The target is an alpha/beta hydrolase from Escherichia coli.

Target sequence: YIRRSVYAYDKWHLQRHRIGVLGFSAGGHIASTFVNQICDFKRSSDSKEQEIFAIPDFVGLIYPVISMKDDVTHPGSRKQLLGDNSTSENIIQYSADLNVTSCFPPVFLLHCCDDDLVSIENSLLMYRGLIEKGVSAEMHLYEKGGHGFSIQWATDLSVGGWIKLFMDWMYSHGFK

Starting nanobody (VHH), numbered sequentially rather than by an antibody scheme: EVQLVESGGGLVQAGGSLRLSCVASGILIGFNAMAWYRQPPGNERDWVATIFGGLTKYADSVKGRFTVSRDNAKNTLYLQMNSLEPEDTATYYCWDYKFQIWGQGTLVTVSS

Structure prediction before any mutation:
């Protein structure tokens, strides 16, 4: 299992739902893999089964783990997920960027280039995968900020304003 | 190679219990959406239960009697079937939504 840093925005209403998923670090891999698997689930041709999971209306991926490939992955996250099952097949199937389909909802990506824990390549690969499938994606890259600043403002860095940018992006897509 | 193998089926009297197992090889199941289906004799496959992460959902016909679970250390999906009825007689299959594969099935026969 993986220790997760996942924040989910759920708006509870009696008959109306708008749902976003926000994933940080390893939680980004959980969030993006969750969406890919819901999309796979909805493509099932054998569906006498009822629809049981909704696709999120949007996804935020903040300094996310995405790829399980040797030269990109966060080794700790891959070991937790794949352990001794690091076959080429498992690496491909659990690299979220390689499994994006056009079903994926709009995505907000954020990463700092000085992140020594989770390489910025994770966000670059995810953005490429999203764009290649025609998925709406916005990506913000910053020179400084490191890893793990979460939802707190980084006082003296440009990345410190990211929550406002995320909220503005949500409004531009009609999310609240 | 990627495969799912079901086991634990057999003959049981009405009101009895069985636990089915689905052992995966070549894939890790702990994060995948997976399901149990059943095919009664001469009928189509029917959805029984789905597990995705920690969330579970059941067909109305089995709610309260069946429980789906998994053991990530053993890479195994389970179906605990209690209060079995003759209409539960079927071949039971596990299904992985990510890899879109079926197991070979295990027969459950519930006698009246």
């Amino acid at each position: 299992y993986i220790r997760r840093s996942v924040y989910a925005y759920d708006k509870w209403h009696l008959q109306r739902h708008r749902i976003g998923v926000l994933g940080f670090s390893a939680g980004g891999h959980i969030a993006s893999t969750f969406v890919n698997q819901i999309c796979d689930f909805k493509r099932s041709s054998d569906s006498k089964e009822q629809e049981i999971f909704a696709i999120p209306d949007f996804v935020g991926l903040i300094y996310p783990v995405i790829s399980m490939k040797d030269d990109v992955t966060h080794p700790g996250s891959r070991k937790q997920l794949l352990g001794d099952n690091s076959t080429s097949e498992n690496i491909i199937q659990y690299s979220a960027d390689l499994n994006v389909t056009s079903c994926f909802p709009p995505v907000f990506l954020l990463h700092c280039c000085d992140d020594d824990l989770v390489s910025i390549e994770n966000s670059l690969l995810m953005y490429r995968g999203l764009i290649e499938k025609g998925v709406s994606a916005e990506m913000h890259l910053y020179e400084k900020g490191g890893h793990g600043f979460s939802i707190q403002w980084a006082t003296d860095l440009s990345v410190g304003g990211w929550i406002k940018l995320f909220m503005d992006w949500m409004y531009s897509h009609g999310f609240k | 190679e990627v495969q799912l193998v079901e086991s634990g089926g057999g003959l049981v009297q009405a009101g009895g219990s069985l636990r089915l197992s689905c052992v995966a090889s070549g894939i890790l199941i702990g994060f995948n959406a997976m399901a149990w289906y059943r095919q009664p004799p001469g009928n189509e496959r029917d959805w029984v239960a789905t597990i995705f992460g920690g969330l579970t959902k059941y067909a109305d016909s089995v709610k309260g009697r069946f429980t789906v679970s998994r053991d990530n250390a053993k890479n195994t999906l389970y179906l605990q079937m209690n209060s079995l009825e003759p209409e539960d007689t079927a071949t039971y299959y596990c299904w992985d939504y990510k890899f879109q594969i079926w197991g070979q099935g295990t027969l459950v026969t519930v006698s009246s």

Every structure and outcome here comes from a computed prediction of the interface, and none has been measured at the bench.

## Mutant 1: position 97

Tyr97Phe lowers predicted affinity relative to the starting design, our first baseline. In the binder's CDR3, Tyr97 rests against target Phe41 and hydrogen-bonds to target Glu49. Phenylalanine keeps the ring but lacks the hydroxyl, so the missing polar group may be the cost. The mutant has no reliably modelled binding position in which to check this, and the baseline stays.

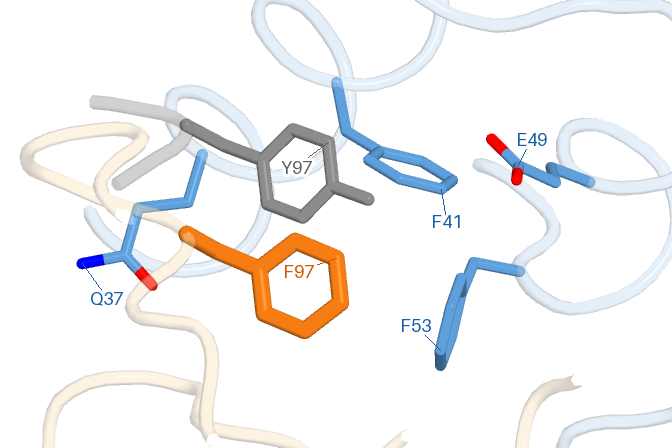
Tyr97Phe with target Gln37, Phe41, Glu49 and Phe53, showing the old side chain in gray, the new one in orange and target residues in blue. Throughout, dashed lines are the polar contacts of just the one model drawn; the discussion ignores those that don't recur across predictions.

## Mutant 2: position 98

With Lys98Asn, predicted affinity falls. The original CDR3 lysine lies against target Gln93, whereas the asparagine mutant cannot be placed on the target with confidence. Asparagine is shorter and uncharged, so reach, positive charge or both may matter here. Lys98 is kept.

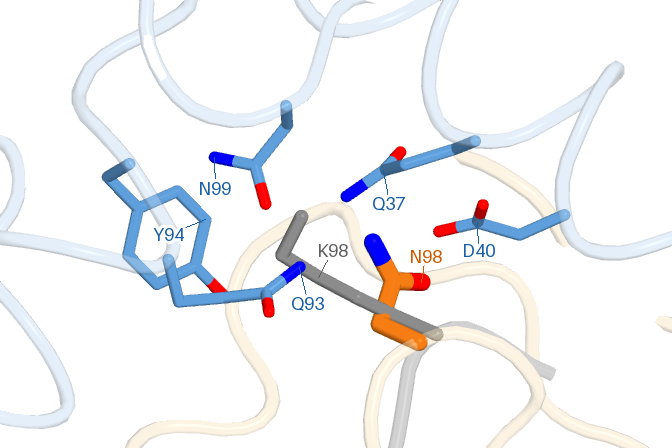
Lys98Asn with target Gln37, Asp40, Gln93, Tyr94 and Asn99.

## Mutant 3: position 30

Gly30Ala brings a drop in predicted affinity and is discarded. This CDR1 glycine has no consistent contact with the target, and the mutant's placement is uncertain. The contacts do not explain why an added methyl group should hurt.

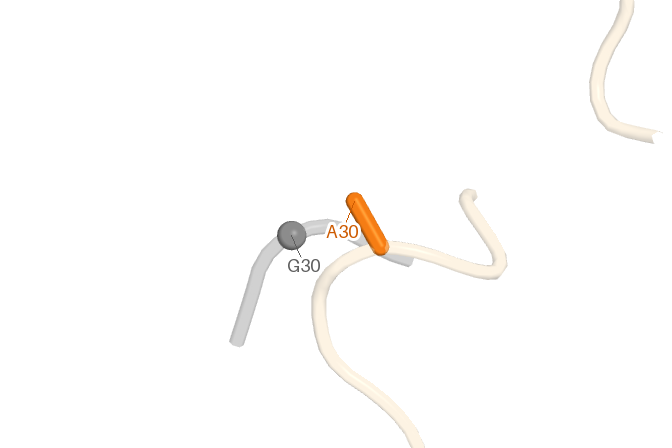
Gly30Ala, with no target residue near enough to draw.

## Mutant 4: position 52

Predicted affinity rises sharply with Phe52Met. In CDR2, Phe52 sits against a largely hydrophobic patch made of target Phe34, Gln37, Ile38 and Phe53. Methionine keeps all of these partners and adds target Phe41, suggesting that a nonpolar side chain without a broad, rigid ring fits the patch better.

Nearby, binder Thr50, Leu55 and Lys57 gain contacts with target Phe41, Phe34 and Phe53, respectively. Binder Asn32 loses its hydrogen bonds to target Gln37 and Tyr94, but the improved packing appears to outweigh that loss. This mutant becomes the baseline.

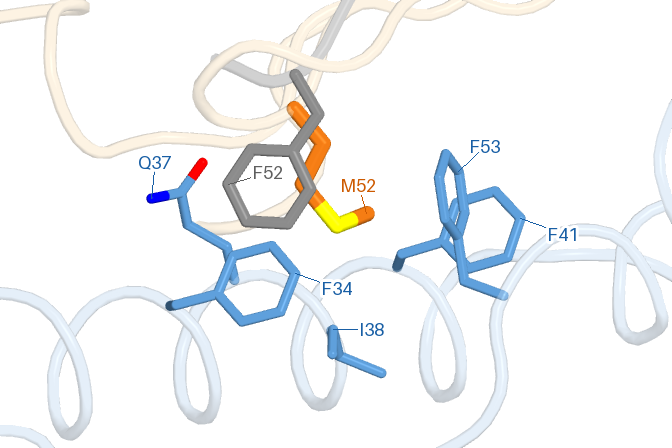
Phe52Met with target Phe34, Gln37, Ile38, Phe41 and Phe53.

## Mutant 5: position 98

Lys98Arg leaves predicted affinity about level. In the current baseline, Lys98 lies against target Asp40, hydrogen-bonds to target Asn99 and uses its backbone to bond to target Arg43. Arginine keeps the first two partners and trades the Arg43 bond for one to the backbone of target Gln93. Binder Tyr97 also picks up a hydrogen bond to target Glu49. Either long, positive side chain seems to suit this spot beside an aspartate, and lysine stays.

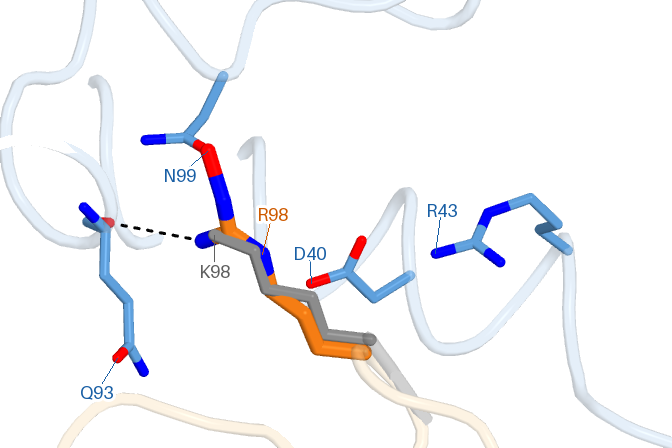
Lys98Arg with target Asp40, Arg43, Gln93 and Asn99.

## Mutant 6: position 97

Tyr97Lys causes a steep fall in predicted affinity. The baseline's tyrosine now nestles against target Asp40, Phe41 and Ser44, with a backbone hydrogen bond to Ser44. No dependable arrangement emerges for the lysine mutant. Acidic target residues nearby might seem to invite a positive charge, but a flexible chain probably cannot replace the ring's broad packing surface. Tyr97 remains.

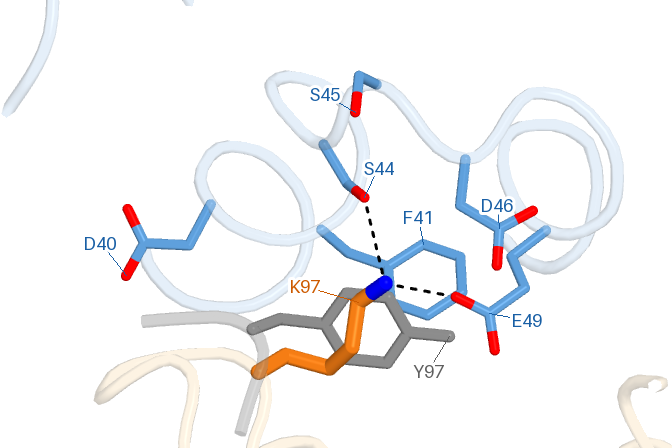
Tyr97Lys with target Asp40, Phe41, Ser44, Ser45, Asp46 and Glu49.

## Mutant 7: positions 52 and 99

For Met52Gln/Phe99Ile, predicted affinity falls a long way. Of Met52's partners on the target, Gln52 retains only Phe53, while binder position 99 in CDR3 just grazes target Gln93 both before and after. The whole binder shifts: its Phe31 leaves target Tyr94 and its Thr50 leaves target Phe41. New contacts, from binder Trp47 to target Gln50 and from binder Lys57 to the backbone of target Glu49, do not compensate.

Glutamine is close to methionine in size but polar, making it the likelier cause on a hydrophobic patch, although a double mutant cannot establish that. Neither substitution is kept.

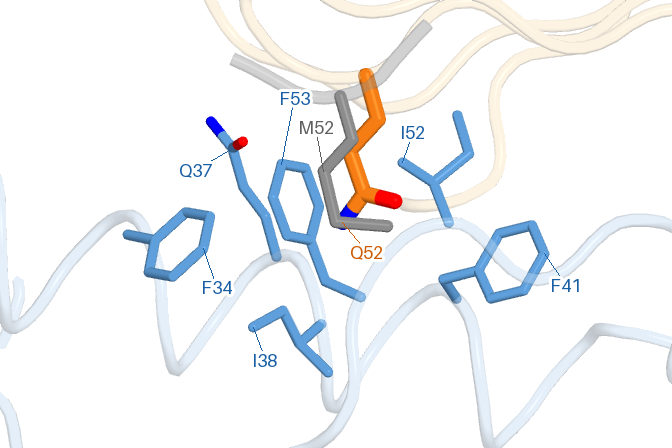
Met52Gln with target Phe34, Gln37, Ile38, Phe41, Ile52 and Phe53.

## Mutant 8: positions 31 and 98

Phe31Tyr/Lys98Tyr sharply reduces predicted affinity. In CDR1, Phe31 lies against target Leu81 and Tyr94 and makes a backbone hydrogen bond to target Gln37, while Lys98 engages target Asp40, Arg43 and Asn99. The mutant finds no convincing placement. A hydroxyl could be unwelcome beside the leucine, or a neutral ring could be a poor replacement for lysine beside the aspartate. The two effects cannot be separated, and the baseline stands.

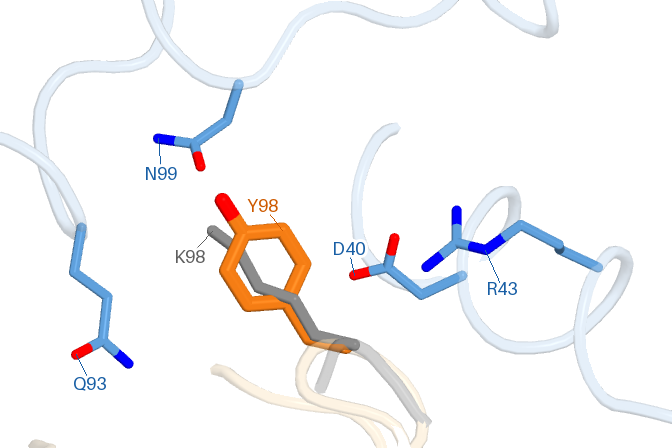
Lys98Tyr, overlaid on the baseline's pose, with target Asp40, Arg43, Gln93 and Asn99.

## Mutant 9: position 58

Tyr58Leu makes no appreciable difference to predicted affinity. Neither side chain at this CDR2 position keeps up a contact with the target, so exchanging an aromatic group for an aliphatic one has little to act on at the interface. The substitution is not carried forward.

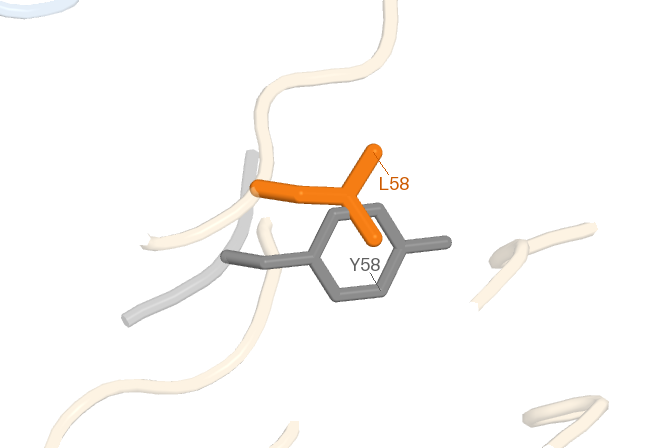
Tyr58Leu, with no target residue close enough to show.

## Mutant 10: position 100

Predicted affinity falls with Gln100Tyr. The CDR3 glutamine hydrogen-bonds to target Ser44. Tyrosine instead leans on target Arg43 and Ser44 and bonds to the Arg43 backbone, while binder Phe31 gains a contact with target Thr33. More contacts do not necessarily make a better interface, and these do not explain the decline. A bulky ring may simply suit this polar spot less well. Gln100 stays in the baseline.

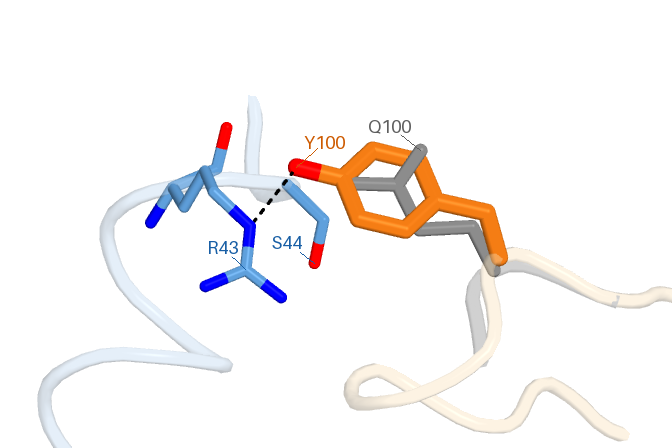
Gln100Tyr with target Arg43 and Ser44.

## Mutant 11: position 57

With Lys57Ala, predicted affinity holds steady. Alanine at this CDR2 position touches target Ile52 and Phe53 just as lysine does, which suggests that the lysine's length and charge add little. Binder Trp47, in the framework, and Tyr97 both gain hydrogen bonds to target Glu49, with no net benefit. The baseline keeps Lys57.

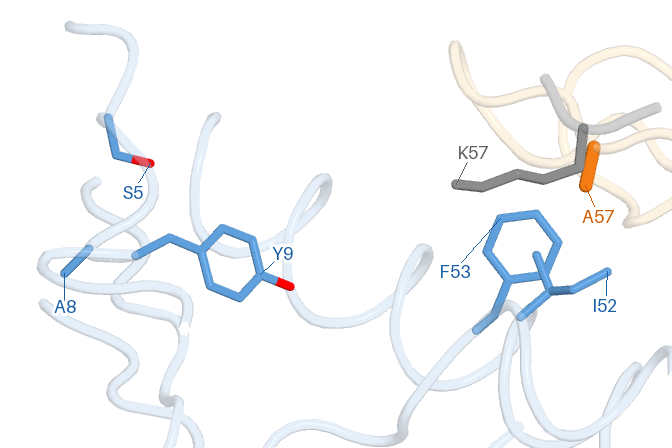
Lys57Ala with target Ser5, Ala8, Tyr9, Ile52 and Phe53.

## Mutant 12: position 97

Tyr97Glu sends predicted affinity steeply down and is dropped. Tyrosine's packing against target Asp40, Phe41 and Ser44 gives way to a complex too uncertain to interpret. Glutamate may be repelled by target Asp40 and Glu49, but lysine also fares badly, so the sign of the charge is unlikely to be the whole story. Together with the phenylalanine mutant on the starting design, these results suggest that both the ring and its hydroxyl are useful.

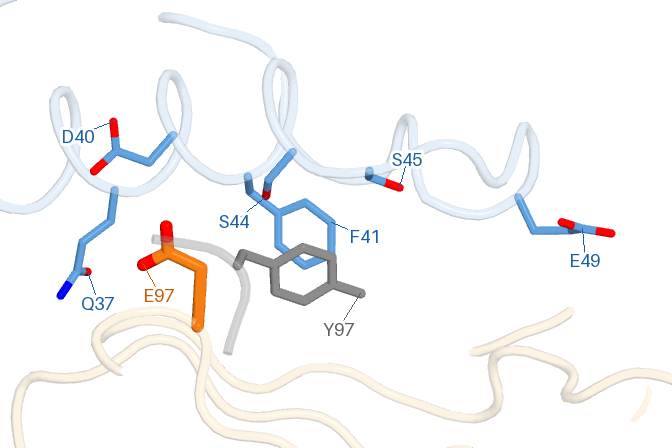
Tyr97Glu with target Gln37, Asp40, Phe41, Ser44, Ser45 and Glu49.

## Mutant 13: positions 32 and 100

Asn32His/Gln100Glu raises predicted affinity. In CDR1, Asn32 only brushes target Gln37 and Gln93, whereas histidine both lies against target Tyr94 and hydrogen-bonds to it, as a polar ring can. At binder position 100, glutamine's hydrogen bond to target Ser44 gives way to glutamate's packing on that serine and a salt bridge with positively charged target Arg43.

Elsewhere in CDR1, the Gly26 backbone bonds to target Gln93, Phe31 reaches target Leu82 and Ala33 meets target Gln37. Both substitutions make chemical sense, but neither is tested alone, so the credit belongs to the pair. Both enter the baseline.

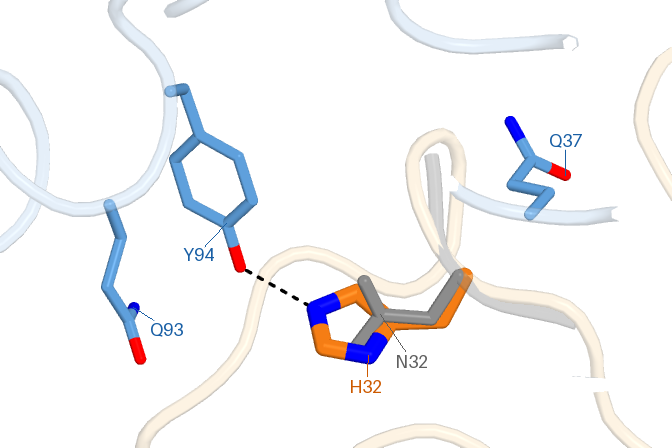
Asn32His with target Gln37, Gln93 and Tyr94.

## Mutant 14: positions 32 and 33

A large fall in predicted affinity follows His32Val/Ala33Asn. In the baseline, these CDR1 neighbours engage target Tyr94 and Gln37, respectively, but the mutant has no trustworthy binding geometry. Valine's side chain cannot make histidine's hydrogen bond, and asparagine may crowd the space that alanine occupies. Either could be responsible, and both are discarded.

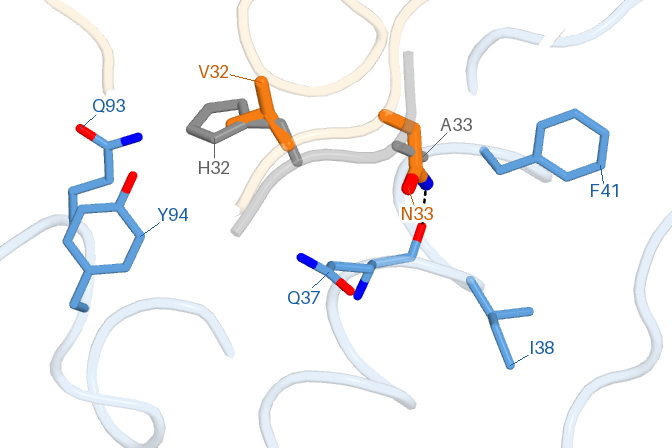
His32Val/Ala33Asn with target Gln37, Ile38, Phe41, Gln93 and Tyr94.

## Mutant 15: position 52

With Met52Ile, predicted affinity rises. Isoleucine touches the same target residues as methionine: Phe34, Gln37, Ile38, Phe41 and Phe53. The identity of the partners therefore does not explain the gain. A compact, branched hydrophobic side chain may fill the space more snugly, or give up less freedom of movement on binding. Ile52 joins the baseline.

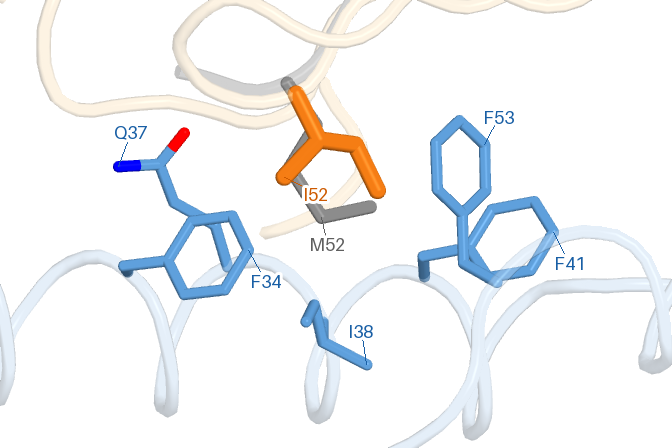
Met52Ile with target Phe34, Gln37, Ile38, Phe41 and Phe53.

## Mutant 16: position 55

Leu55Tyr leaves predicted affinity essentially unchanged. The CDR2 leucine rests on target Phe34 and Phe53, and tyrosine keeps both while extending to target Arg4. This position seems to lie at the rim of the hydrophobic patch, where a larger residue has room but adds little. Leu55 is retained.

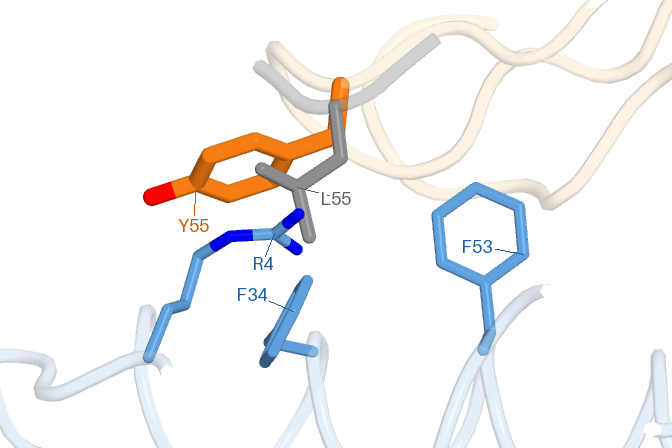
Leu55Tyr with target Arg4, Phe34 and Phe53.

## Mutant 17: position 30

Predicted affinity hardly moves with Gly30Met, so the baseline is unchanged. Glycine skims target Gln37, and methionine adds only a glancing contact with target Leu81, while binder Phe31 loses its backbone hydrogen bond to Gln37. Since a large side chain is tolerated here, the earlier fall with alanine, on a different baseline, cannot be read as a general need for glycine.

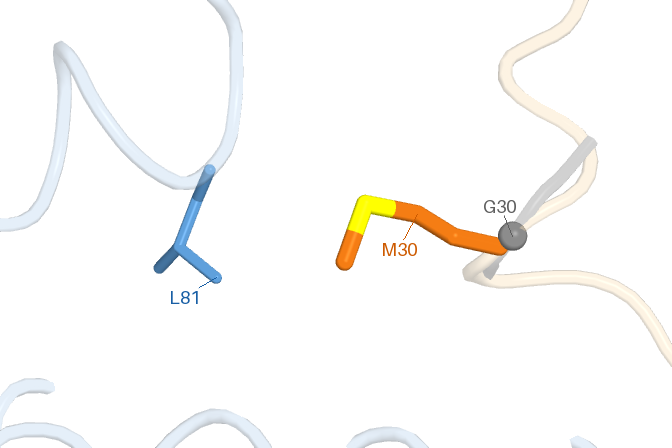
Gly30Met with target Leu81.

## Mutant 18: positions 55 and 57

Leu55Tyr/Lys57Ala gives about the same predicted affinity as the baseline. Tyr55 keeps leucine's contacts with target Phe34 and Phe53, adds target Tyr9 and hydrogen-bonds to target Asp10. Ala57 preserves lysine's contacts with target Ile52 and Phe53. Each substitution is neutral alone, and combining them reveals no hidden benefit, perhaps because an exposed hydrogen bond merely replaces one to water. Neither is adopted.

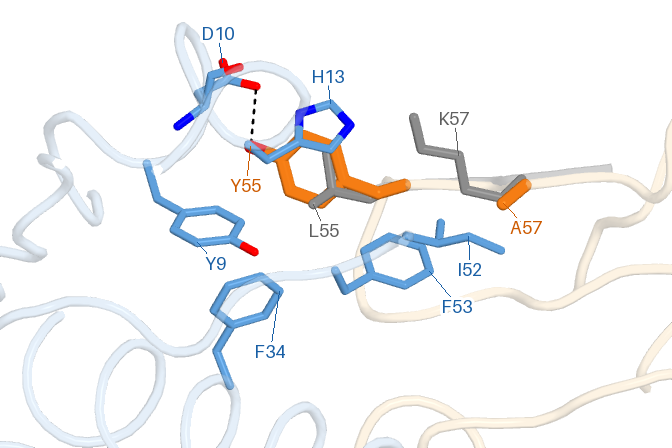
Leu55Tyr/Lys57Ala with target Tyr9, Asp10, His13, Phe34, Ile52 and Phe53.

## The final design and the target's preferences

The best design is mutant 15, which carries Asn32His/Phe52Ile/Gln100Glu relative to the start. Its interface is confidently modelled, and its predicted affinity is far higher than that of the starting nanobody.

Final sequence: EVQLVESGGGLVQAGGSLRLSCVASGILIGFHAMAWYRQPPGNERDWVATIIGGLTKYADSVKGRFTVSRDNAKNTLYLQMNSLEPEDTATYYCWDYKFEIWGQGTLVTVSS

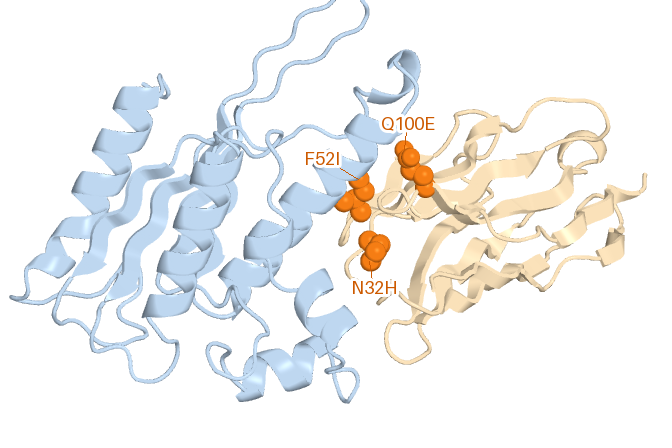
The whole final complex, with the target in pale blue, the binder in pale orange and side chains that differ from the start as orange spheres.

The predictions favor a hydrophobic, non-aromatic side chain at binder position 52, with isoleucine the best tried, set against target Phe34, Gln37, Ile38, Phe41 and Phe53. Binder Thr50, Leu55 and Lys57 surround this contact. Positions 55 and 57 tolerate change, as does position 58, which makes no lasting contact.

In CDR3, the predictions favor tyrosine at 97 against target Asp40, Phe41 and Ser44, and a long, positive residue at 98 near target Asp40 and Asn99. They also favor the pairing of Glu100, facing target Arg43, with His32 in CDR1, facing target Tyr94. Binder Leu28 and Phe31 provide further nonpolar packing around target Leu81, Leu82 and Tyr94, while Ala33 sits against target Gln37.

The predictions argue against replacing Tyr97, especially with a charged residue, and against asparagine at 98, tyrosine at 100 and, for unclear reasons, alanine at 30. Double mutants give more tentative warnings against a polar residue at 52, tyrosines at 31 and 98, and valine at 32 with asparagine at 33. Overall, the modelled interface rewards close hydrophobic fit at its centre and well-matched polar partners around it more than it rewards extra contacts at the rim.